The starting design was a 64-residue minibinder that laid two helices against the molybdopterin synthase sulfur carrier subunit from Arcobacteraceae.

Target sequence: MAKVYIPRTLRLFTNGDFEIILGGEKISDVVSNLVGKYQDLENYIFTNEGRLKSFVNIYLNEEDIKRLDNLETKVYDDDKILLVPSITD

Starting binder sequence: PPFEELSGKDQRRVLFTLPTLADITEFFMGLIREAEAAGDKARVRRARRTMRAAIRMAAALFPQ

Folding the sequences together gives this model.
Amino acid sequence: MAKVYIPRTLRLFTNGDFEIILGGEKISDVVSNLVGKYQDLENYIFTNEGRLKSFVNIYLNEEDIKRLDNLETKVYDDDKILLVPSITD
Amino acid sequence: PPFEELSGKDQRRVLFTLPTLADITEFFMGLIREAEAAGDKARVRRARRTMRAAIRMAAALFPQ
Repeated sequence: MAKVYIPRTLRLFTNGDFEIILGGEKISDVVSNLVGKYQDLENYIFTNEGRLKSFVNIYLNEEDIKRLDNLETKVYDDDKILLVPSITD
Repeated sequence: PPFEELSGKDQRRVLFTLPTLADITEFFMGLIREAEAAGDKARVRRARRTMRAAIRMAAALFPQ
């Protein structure tokens, strides 16, 4: 399972949790599972159309997922994921 | 000056940009320490490069 780091601006919606252990075979699965656990995050991560907000950036270990396969990037055990939220969408 | 005297734009910078930069720094510095302990210089360079790019992108939301 991967460790997802919750940015300070979103910790109100995760009851103060800053590191969440989540499953998923790829980034899209992990993000969907995060929102499934903390439903109030949906509006900060996804547009009304259900797409990832354009200014939400996701880092997997030492890489920006845009340099990998974006939402299809595979996730392995002990991977570390950082979400950087947008305030503009 | 006290937070309440700042403009709305500067209040958003304090509330969102600064904590976001701290989140980025803490995440990547943790990875850098792990890579240094493992002697993996390539991972250190990647983590530093990615951290700088992430900081630039986060700072672009609130240009100085």

On the binder's first helix, Ile24, Phe27 and Phe28 covered target strands bearing Tyr5, Tyr59, Leu82 and Val84, while Asp23 and Glu26 formed salt bridges with target Arg8. On the second helix, Arg43 and Arg46 paired with the target's acidic loop at Glu62 and Glu63, where binder Ala47 and Thr50 also rested. All structures and effects described here came from comparing computed predictions, not from measurement.

## Design 1: position 47

Changing alanine 47 to leucine was predicted to impair binding severely. Both side chains touched target Glu62, but with leucine, binder Leu31 lost that residue and binder Arg46 lost its salt bridge to target Glu63. The extra bulk probably crowded the acidic loop.

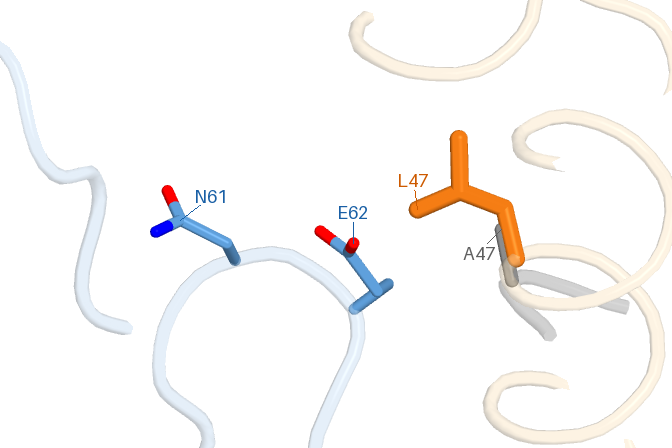
Alanine 47 to leucine, with the old side chain in gray, the new one in orange, and target Asn61 and Glu62 in blue. Each close-up shows one of several predicted models, with close polar atoms joined by dashes; the discussion ignores those that don't recur across predictions.

## Design 2: positions 1, 20 and 54

With proline 1 to asparagine, threonine 20 to glutamine and alanine 54 to leucine, the design ranked far lower. Binder Gln20 gained a hydrogen bond to target Thr9, binder Leu54 reached target Ile87, and position 1 stayed off the interface. However, the binder shifted and its Glu26 parted from target Arg8, suggesting that the larger side chains did not fit the original placement.

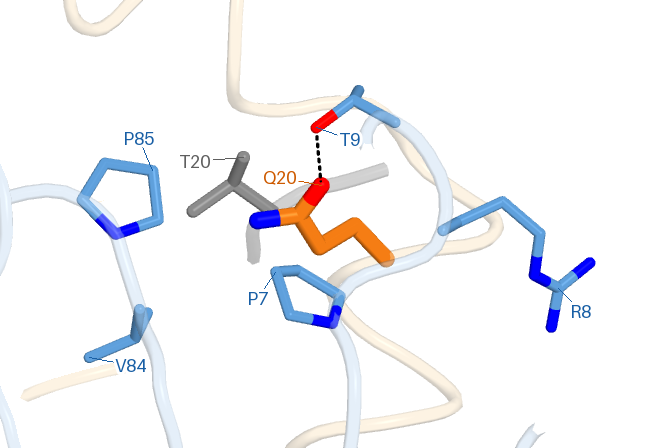
Threonine 20 to glutamine near target Pro7, Thr9 and Val84.

## Design 3: positions 26, 27 and 47

Glutamate 26 to serine, phenylalanine 27 to tyrosine and alanine 47 to leucine made binding much less likely, by the model. The binder could not be placed reliably, so its new contacts were unknown. Leucine 47 had already fared poorly alone, leaving the other effects unresolved.

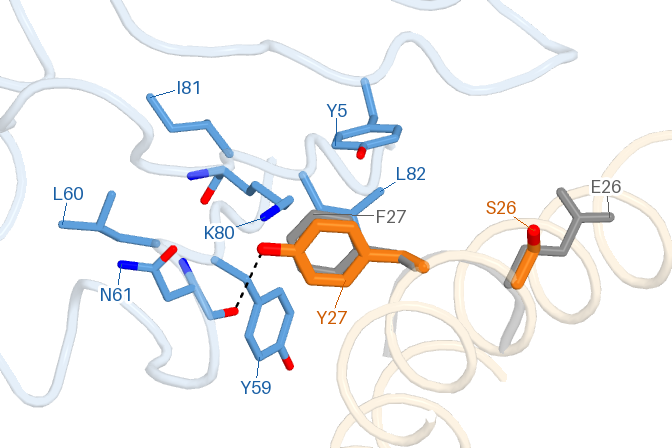
Phenylalanine 27 to tyrosine and glutamate 26 to serine, with target Tyr5, Tyr59 and Leu82.

## Design 4: positions 15, 28 and 50

Combining leucine 15 to valine, phenylalanine 28 to tryptophan and threonine 50 to valine was expected to give a far weaker binder. No dependable arrangement of the complex emerged. Valine lacks the hydroxyl with which binder Thr50 could bond to the backbone of target Glu62, and tryptophan may have been too large beside target Tyr59, but neither explanation was tested separately.

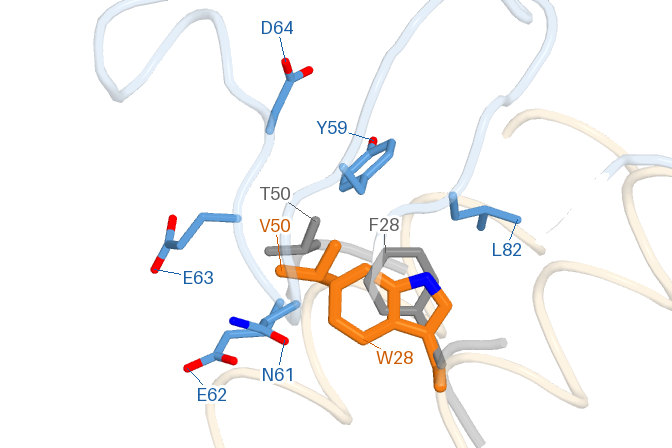
Threonine 50 to valine and phenylalanine 28 to tryptophan, with target Tyr59, Glu62 and Glu63.

## Design 5: position 26

On its own, glutamate 26 to isoleucine was expected to hurt. The salt bridge with target Arg8 gave way to a glancing contact, suggesting that this arginine was better served by a negative charge than by a hydrocarbon.

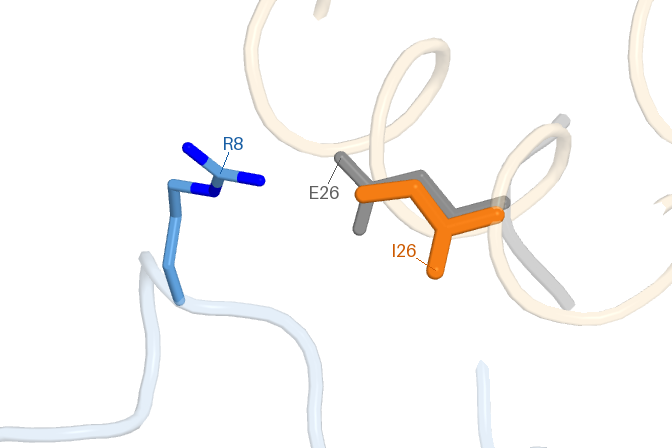
Glutamate 26 to isoleucine beside target Arg8.

## Design 6: positions 27, 31 and 62

The design carrying phenylalanine 27 to isoleucine, leucine 31 to phenylalanine and phenylalanine 62 to isoleucine ranked far lower, and the starting design remained the current lead. The original residues had met the target's strands, acidic loop and Ile87, respectively. The new complex was too uncertain for contacts to explain the result.

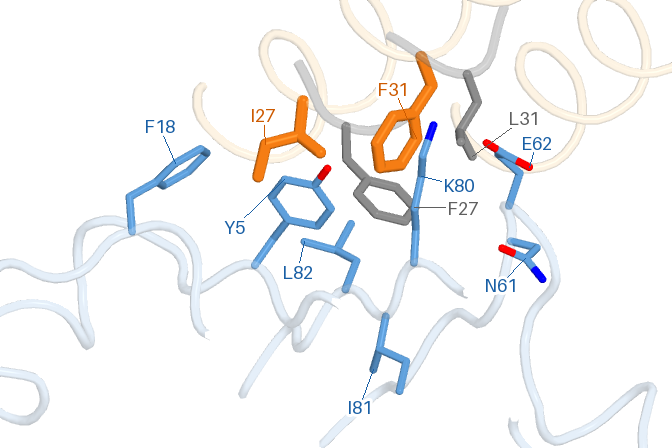
Phenylalanine 27 to isoleucine and leucine 31 to phenylalanine, with target Tyr5, Glu62 and Leu82.

## Design 7: positions 14, 19 and 57

Together, valine 14 to alanine, proline 19 to alanine and methionine 57 to lysine were predicted to improve binding, and this design became the current lead. Binder Met57 had only brushed target Asn57, whereas lysine formed a salt bridge with target Asp64, despite lying near target Lys66. Binder Ala19 kept the contact with target Arg8 and may have suited the helix better than proline, while position 14 had no lasting contact. No single substitution could be credited.

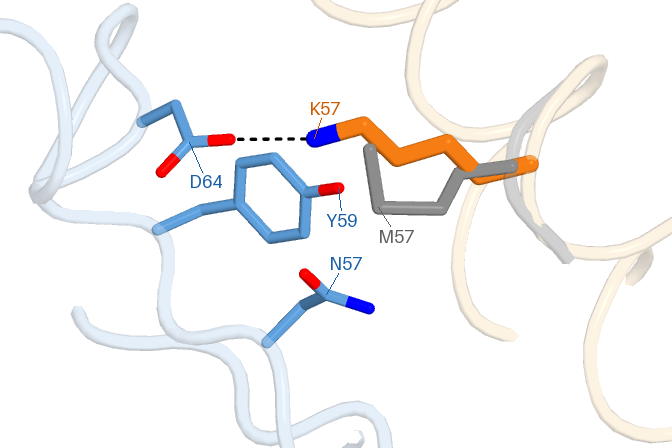
Methionine 57 to lysine near target Asn57, Tyr59 and Asp64.

## Design 8: valine at position 27

Phenylalanine 27 to valine was expected to produce a much weaker binder than the current lead. Valine still touched target Tyr5 and Leu82 but no longer reached target Lys80 or Ile81, and binder Leu31 lost target Glu62. The short side chain apparently could not span the surface that the ring had covered.

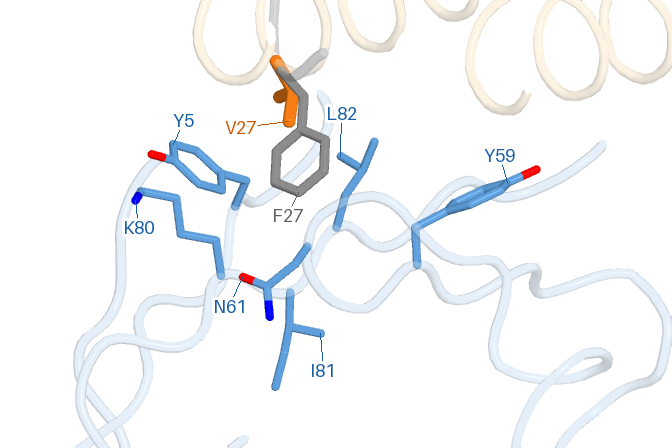
Phenylalanine 27 to valine among target Tyr5, Lys80, Ile81 and Leu82.

## Design 9: isoleucine at position 27

Changing phenylalanine 27 to isoleucine ranked far lower as well. Although larger than valine, isoleucine gave up the same contacts. This site seemed to need the reach and flat face of the ring, beyond simple hydrophobicity.

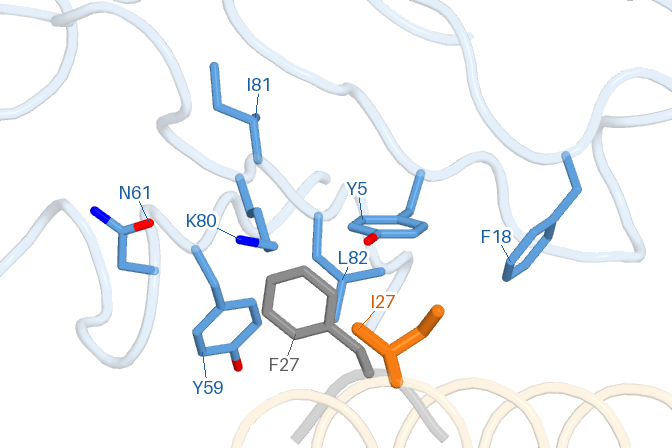
Phenylalanine 27 to isoleucine among target Tyr5, Lys80, Ile81 and Leu82.

## Design 10: positions 19, 34 and 47

With alanine 19 to tyrosine, glutamate 34 to aspartate and alanine 47 to lysine, the design was much less likely to bind, by the model. Binder Lys47 gained a salt bridge to target Glu62 as binder Arg43 lost its own, so the added charge seemed only to replace an existing partner. The shorter Asp34 of the binder scarcely reached target Lys80, while its Tyr19 stayed against target Arg8.

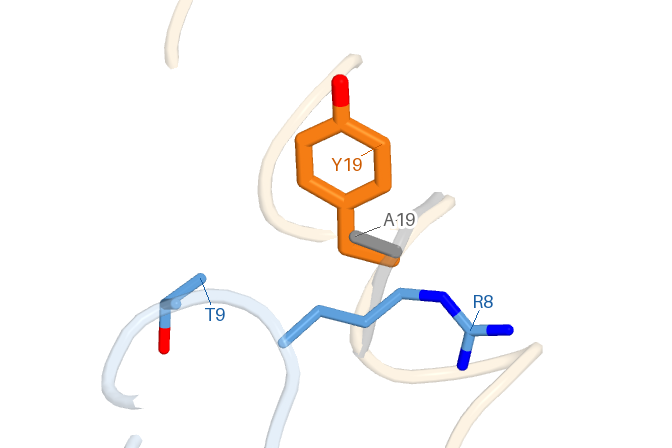
Alanine 19 to tyrosine beside target Arg8 and Thr9.

## Design 11: positions 16, 23 and 57

Phenylalanine 16 to isoleucine, aspartate 23 to glutamate and lysine 57 to isoleucine were jointly predicted to impair binding. Binder Glu23 kept the salt bridge to target Arg8 but lost the hydrogen bond to its backbone and the pairing with target Arg11, suggesting that aspartate's length mattered. Binder Ile57 could not pair with target Asp64, another possible cost. Binder Ile16 still met target Thr9 and Ile87.

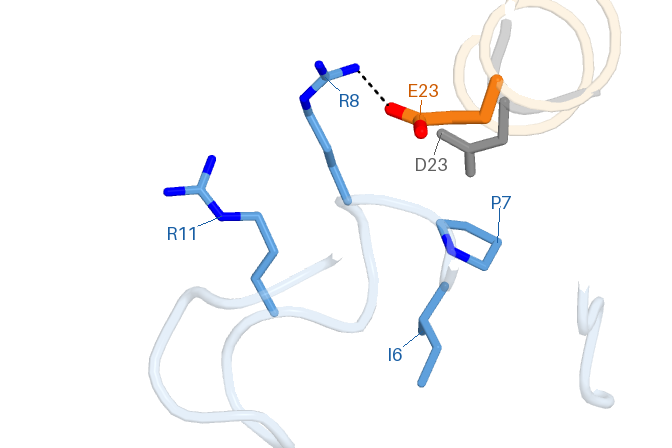
Aspartate 23 to glutamate near target Pro7, Arg8 and Arg11.

## Design 12: positions 20, 34 and 61

The combination of threonine 20 to aspartate, glutamate 34 to aspartate and leucine 61 to methionine was expected to hurt considerably. Binder Met61 lay against target Ser86 instead of Ile87, and binder Asp34 retained the salt bridge to target Lys80. Binder Asp20 hydrogen-bonded to target Thr9, but binder Glu26 lost target Arg8. The same exchange had accompanied glutamine at position 20, hinting at a poor trade.

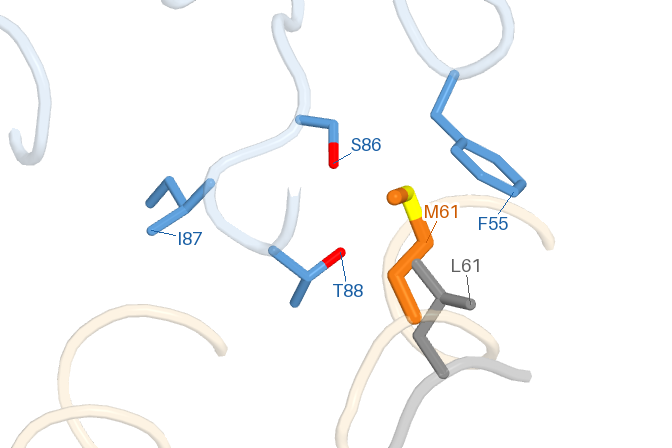
Leucine 61 to methionine near target Phe55, Ser86 and Ile87.

## Design 13: positions 22, 31 and 47

Alanine 22 to histidine, leucine 31 to serine and alanine 47 to leucine gave a design that ranked far lower. Binder His22 added a hydrogen bond to target Arg8, but the small, polar serine gave up leucine's packing against target Asn61 and Glu62. Leucine 47 alone might have accounted for the decline.

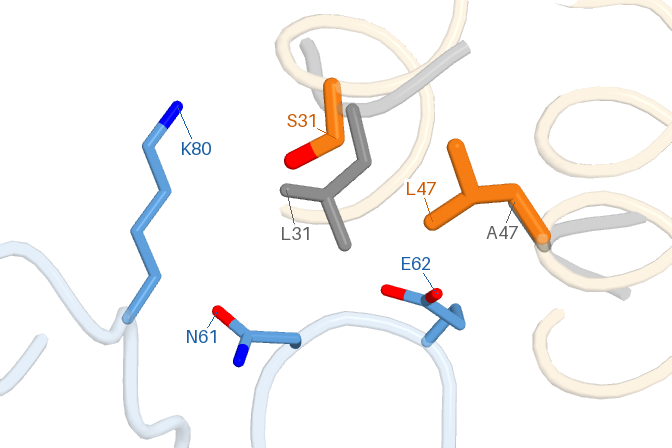
Leucine 31 to serine and alanine 47 to leucine, with target Asn61, Glu62 and Lys80.

## Design 14: position 61

Leucine 61 to glutamine was expected to give a stronger binder and was carried into the current lead. Glutamine kept the contact with target Ile87, extended it to target Ser86 and hydrogen-bonded to the Ile87 backbone. Its amide probably satisfied a polar group in this loop that leucine could not. Meanwhile, binder Lys57 exchanged its salt bridge with target Asp64 for a hydrogen bond to target Asn57, so that bridge appeared dispensable.

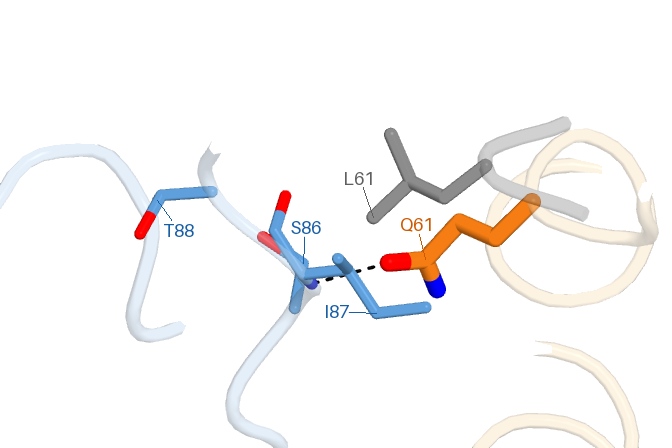
Leucine 61 to glutamine beside target Ser86, Ile87 and Thr88.

## Design 15: positions 19, 43 and 57

After changing alanine 19 to isoleucine, arginine 43 to lysine and lysine 57 to leucine, binding was less likely, by the model. Despite its charge, binder Lys43 did not keep the salt bridge with target Glu62, and binder Leu57 could not hydrogen-bond to target Asn57. Binder Ile19 still touched target Arg8, but binder Asp23 lost its pairing with target Arg11. Any of these polar losses could have contributed.

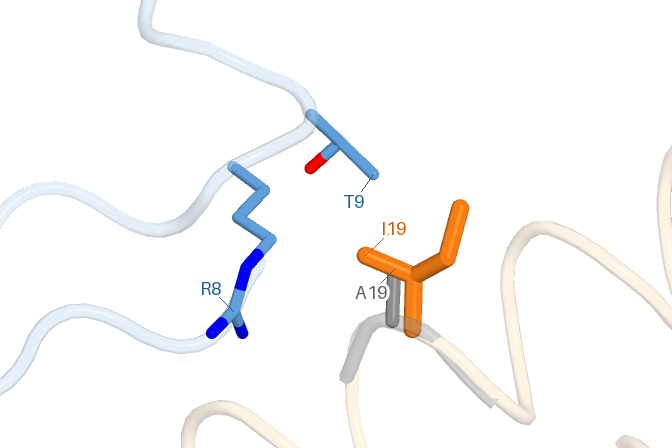
Alanine 19 to isoleucine beside target Arg8 and Thr9.

## Design 16: positions 26, 28 and 43

A design with glutamate 26 to aspartate, phenylalanine 28 to alanine and arginine 43 to glutamine ranked lower than the current lead. Binder Asp26 still paired with target Arg8, but alanine left target Tyr59 untouched, and glutamine offered target Glu62 a hydrogen bond in place of a salt bridge. The missing ring and positive charge were the likelier causes.

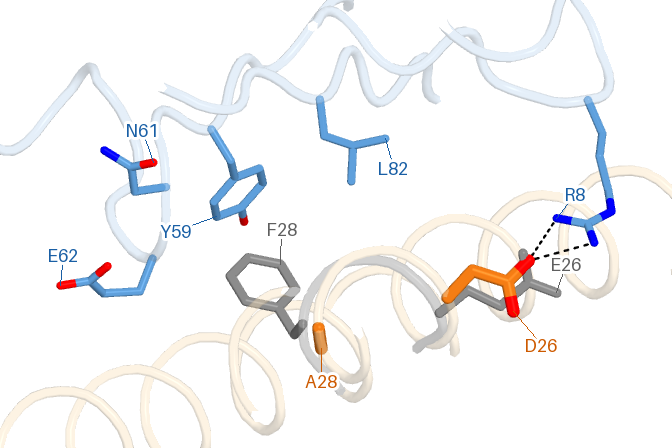
Phenylalanine 28 to alanine and glutamate 26 to aspartate, with target Arg8 and Tyr59.

## Design 17: position 26

Taken alone, glutamate 26 to aspartate was predicted to leave binding about the same, and it was not carried forward. Either acid formed the salt bridge with target Arg8, so charge seemed to matter more than length here. This also pointed to the other substitutions as the source of the previous design's decline.

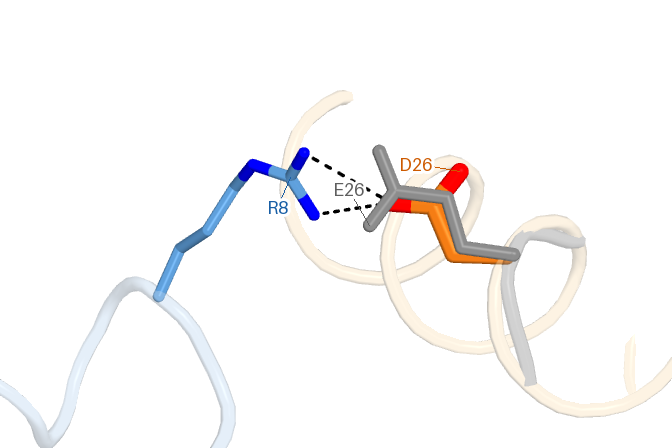
Glutamate 26 to aspartate beside target Arg8.

## Design 18: positions 31, 43 and 46

Leucine 31 to phenylalanine, arginine 43 to histidine and arginine 46 to glutamine were together expected to give a far weaker binder. Hydrogen bonds replaced the salt bridges with target Glu62 and Glu63. Binder Phe31 extended to target Lys80, which lost its pairing with binder Glu34. The added packing, and a restored bridge from binder Lys57 to target Asp64, apparently did not compensate.

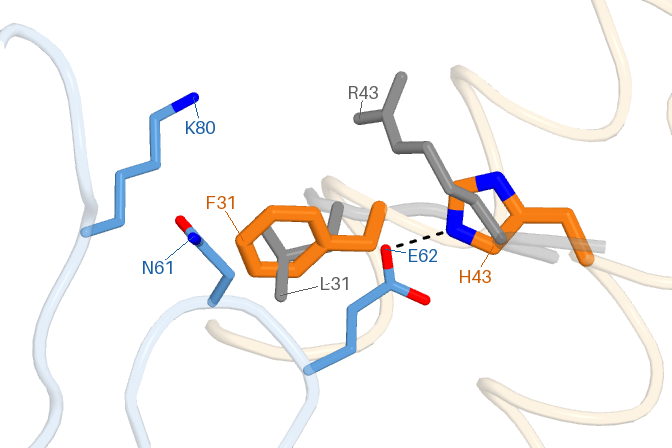
Leucine 31 to phenylalanine and arginine 43 to histidine, with target Asn61, Glu62 and Lys80.

## The final design and what the predictions favored

Design 14 was the best overall and ranked far higher than the start. It carried valine 14 to alanine, proline 19 to alanine, methionine 57 to lysine and leucine 61 to glutamine.

Final binder sequence: PPFEELSGKDQRRALFTLATLADITEFFMGLIREAEAAGDKARVRRARRTMRAAIRKAAAQFPQ

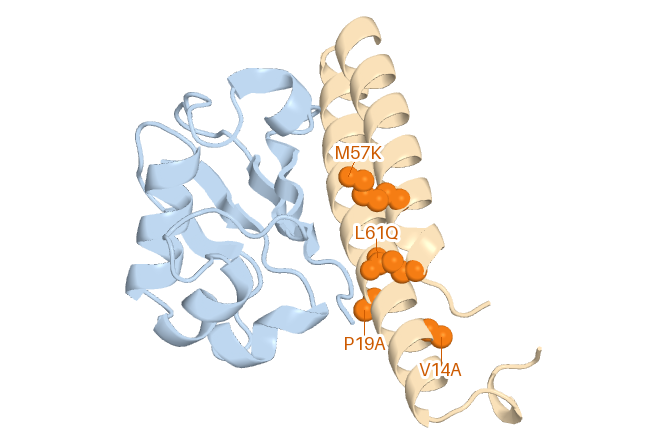
The final complex, with the target in pale blue, the binder in pale orange and the side chains that differ from the start as orange spheres.

The predictions favored a hydrophobic center flanked by complementary charges. The clearest need was phenylalanine at binder position 27, spanning target Tyr5 and Lys80 to Leu82, with binder Phe28 and Leu31 packing nearby. On one side, target Arg8 and Arg11 were best met by aspartate at binder position 23, joined at Arg8 by either acid at 26. On the other, target Glu62 and Glu63 were best met by arginines at 43 and 46, a small alanine at 47 and a hydrogen-bonding threonine at 50. Long polar side chains suited the end of the second helix, with lysine at 57 facing target Asn57 and glutamine at 61 reaching the backbone of target Ile87. Only binder positions 26, 27, 47 and 61 were changed singly, so the other preferences were less certain.

The predictions disfavored valine or isoleucine at 27, added bulk at 47 and loss of the acid at 26. In combined substitutions, they also went against replacing the threonine at 20 and against gaining new contacts at the expense of the salt bridges to the target's arginines and acidic loop.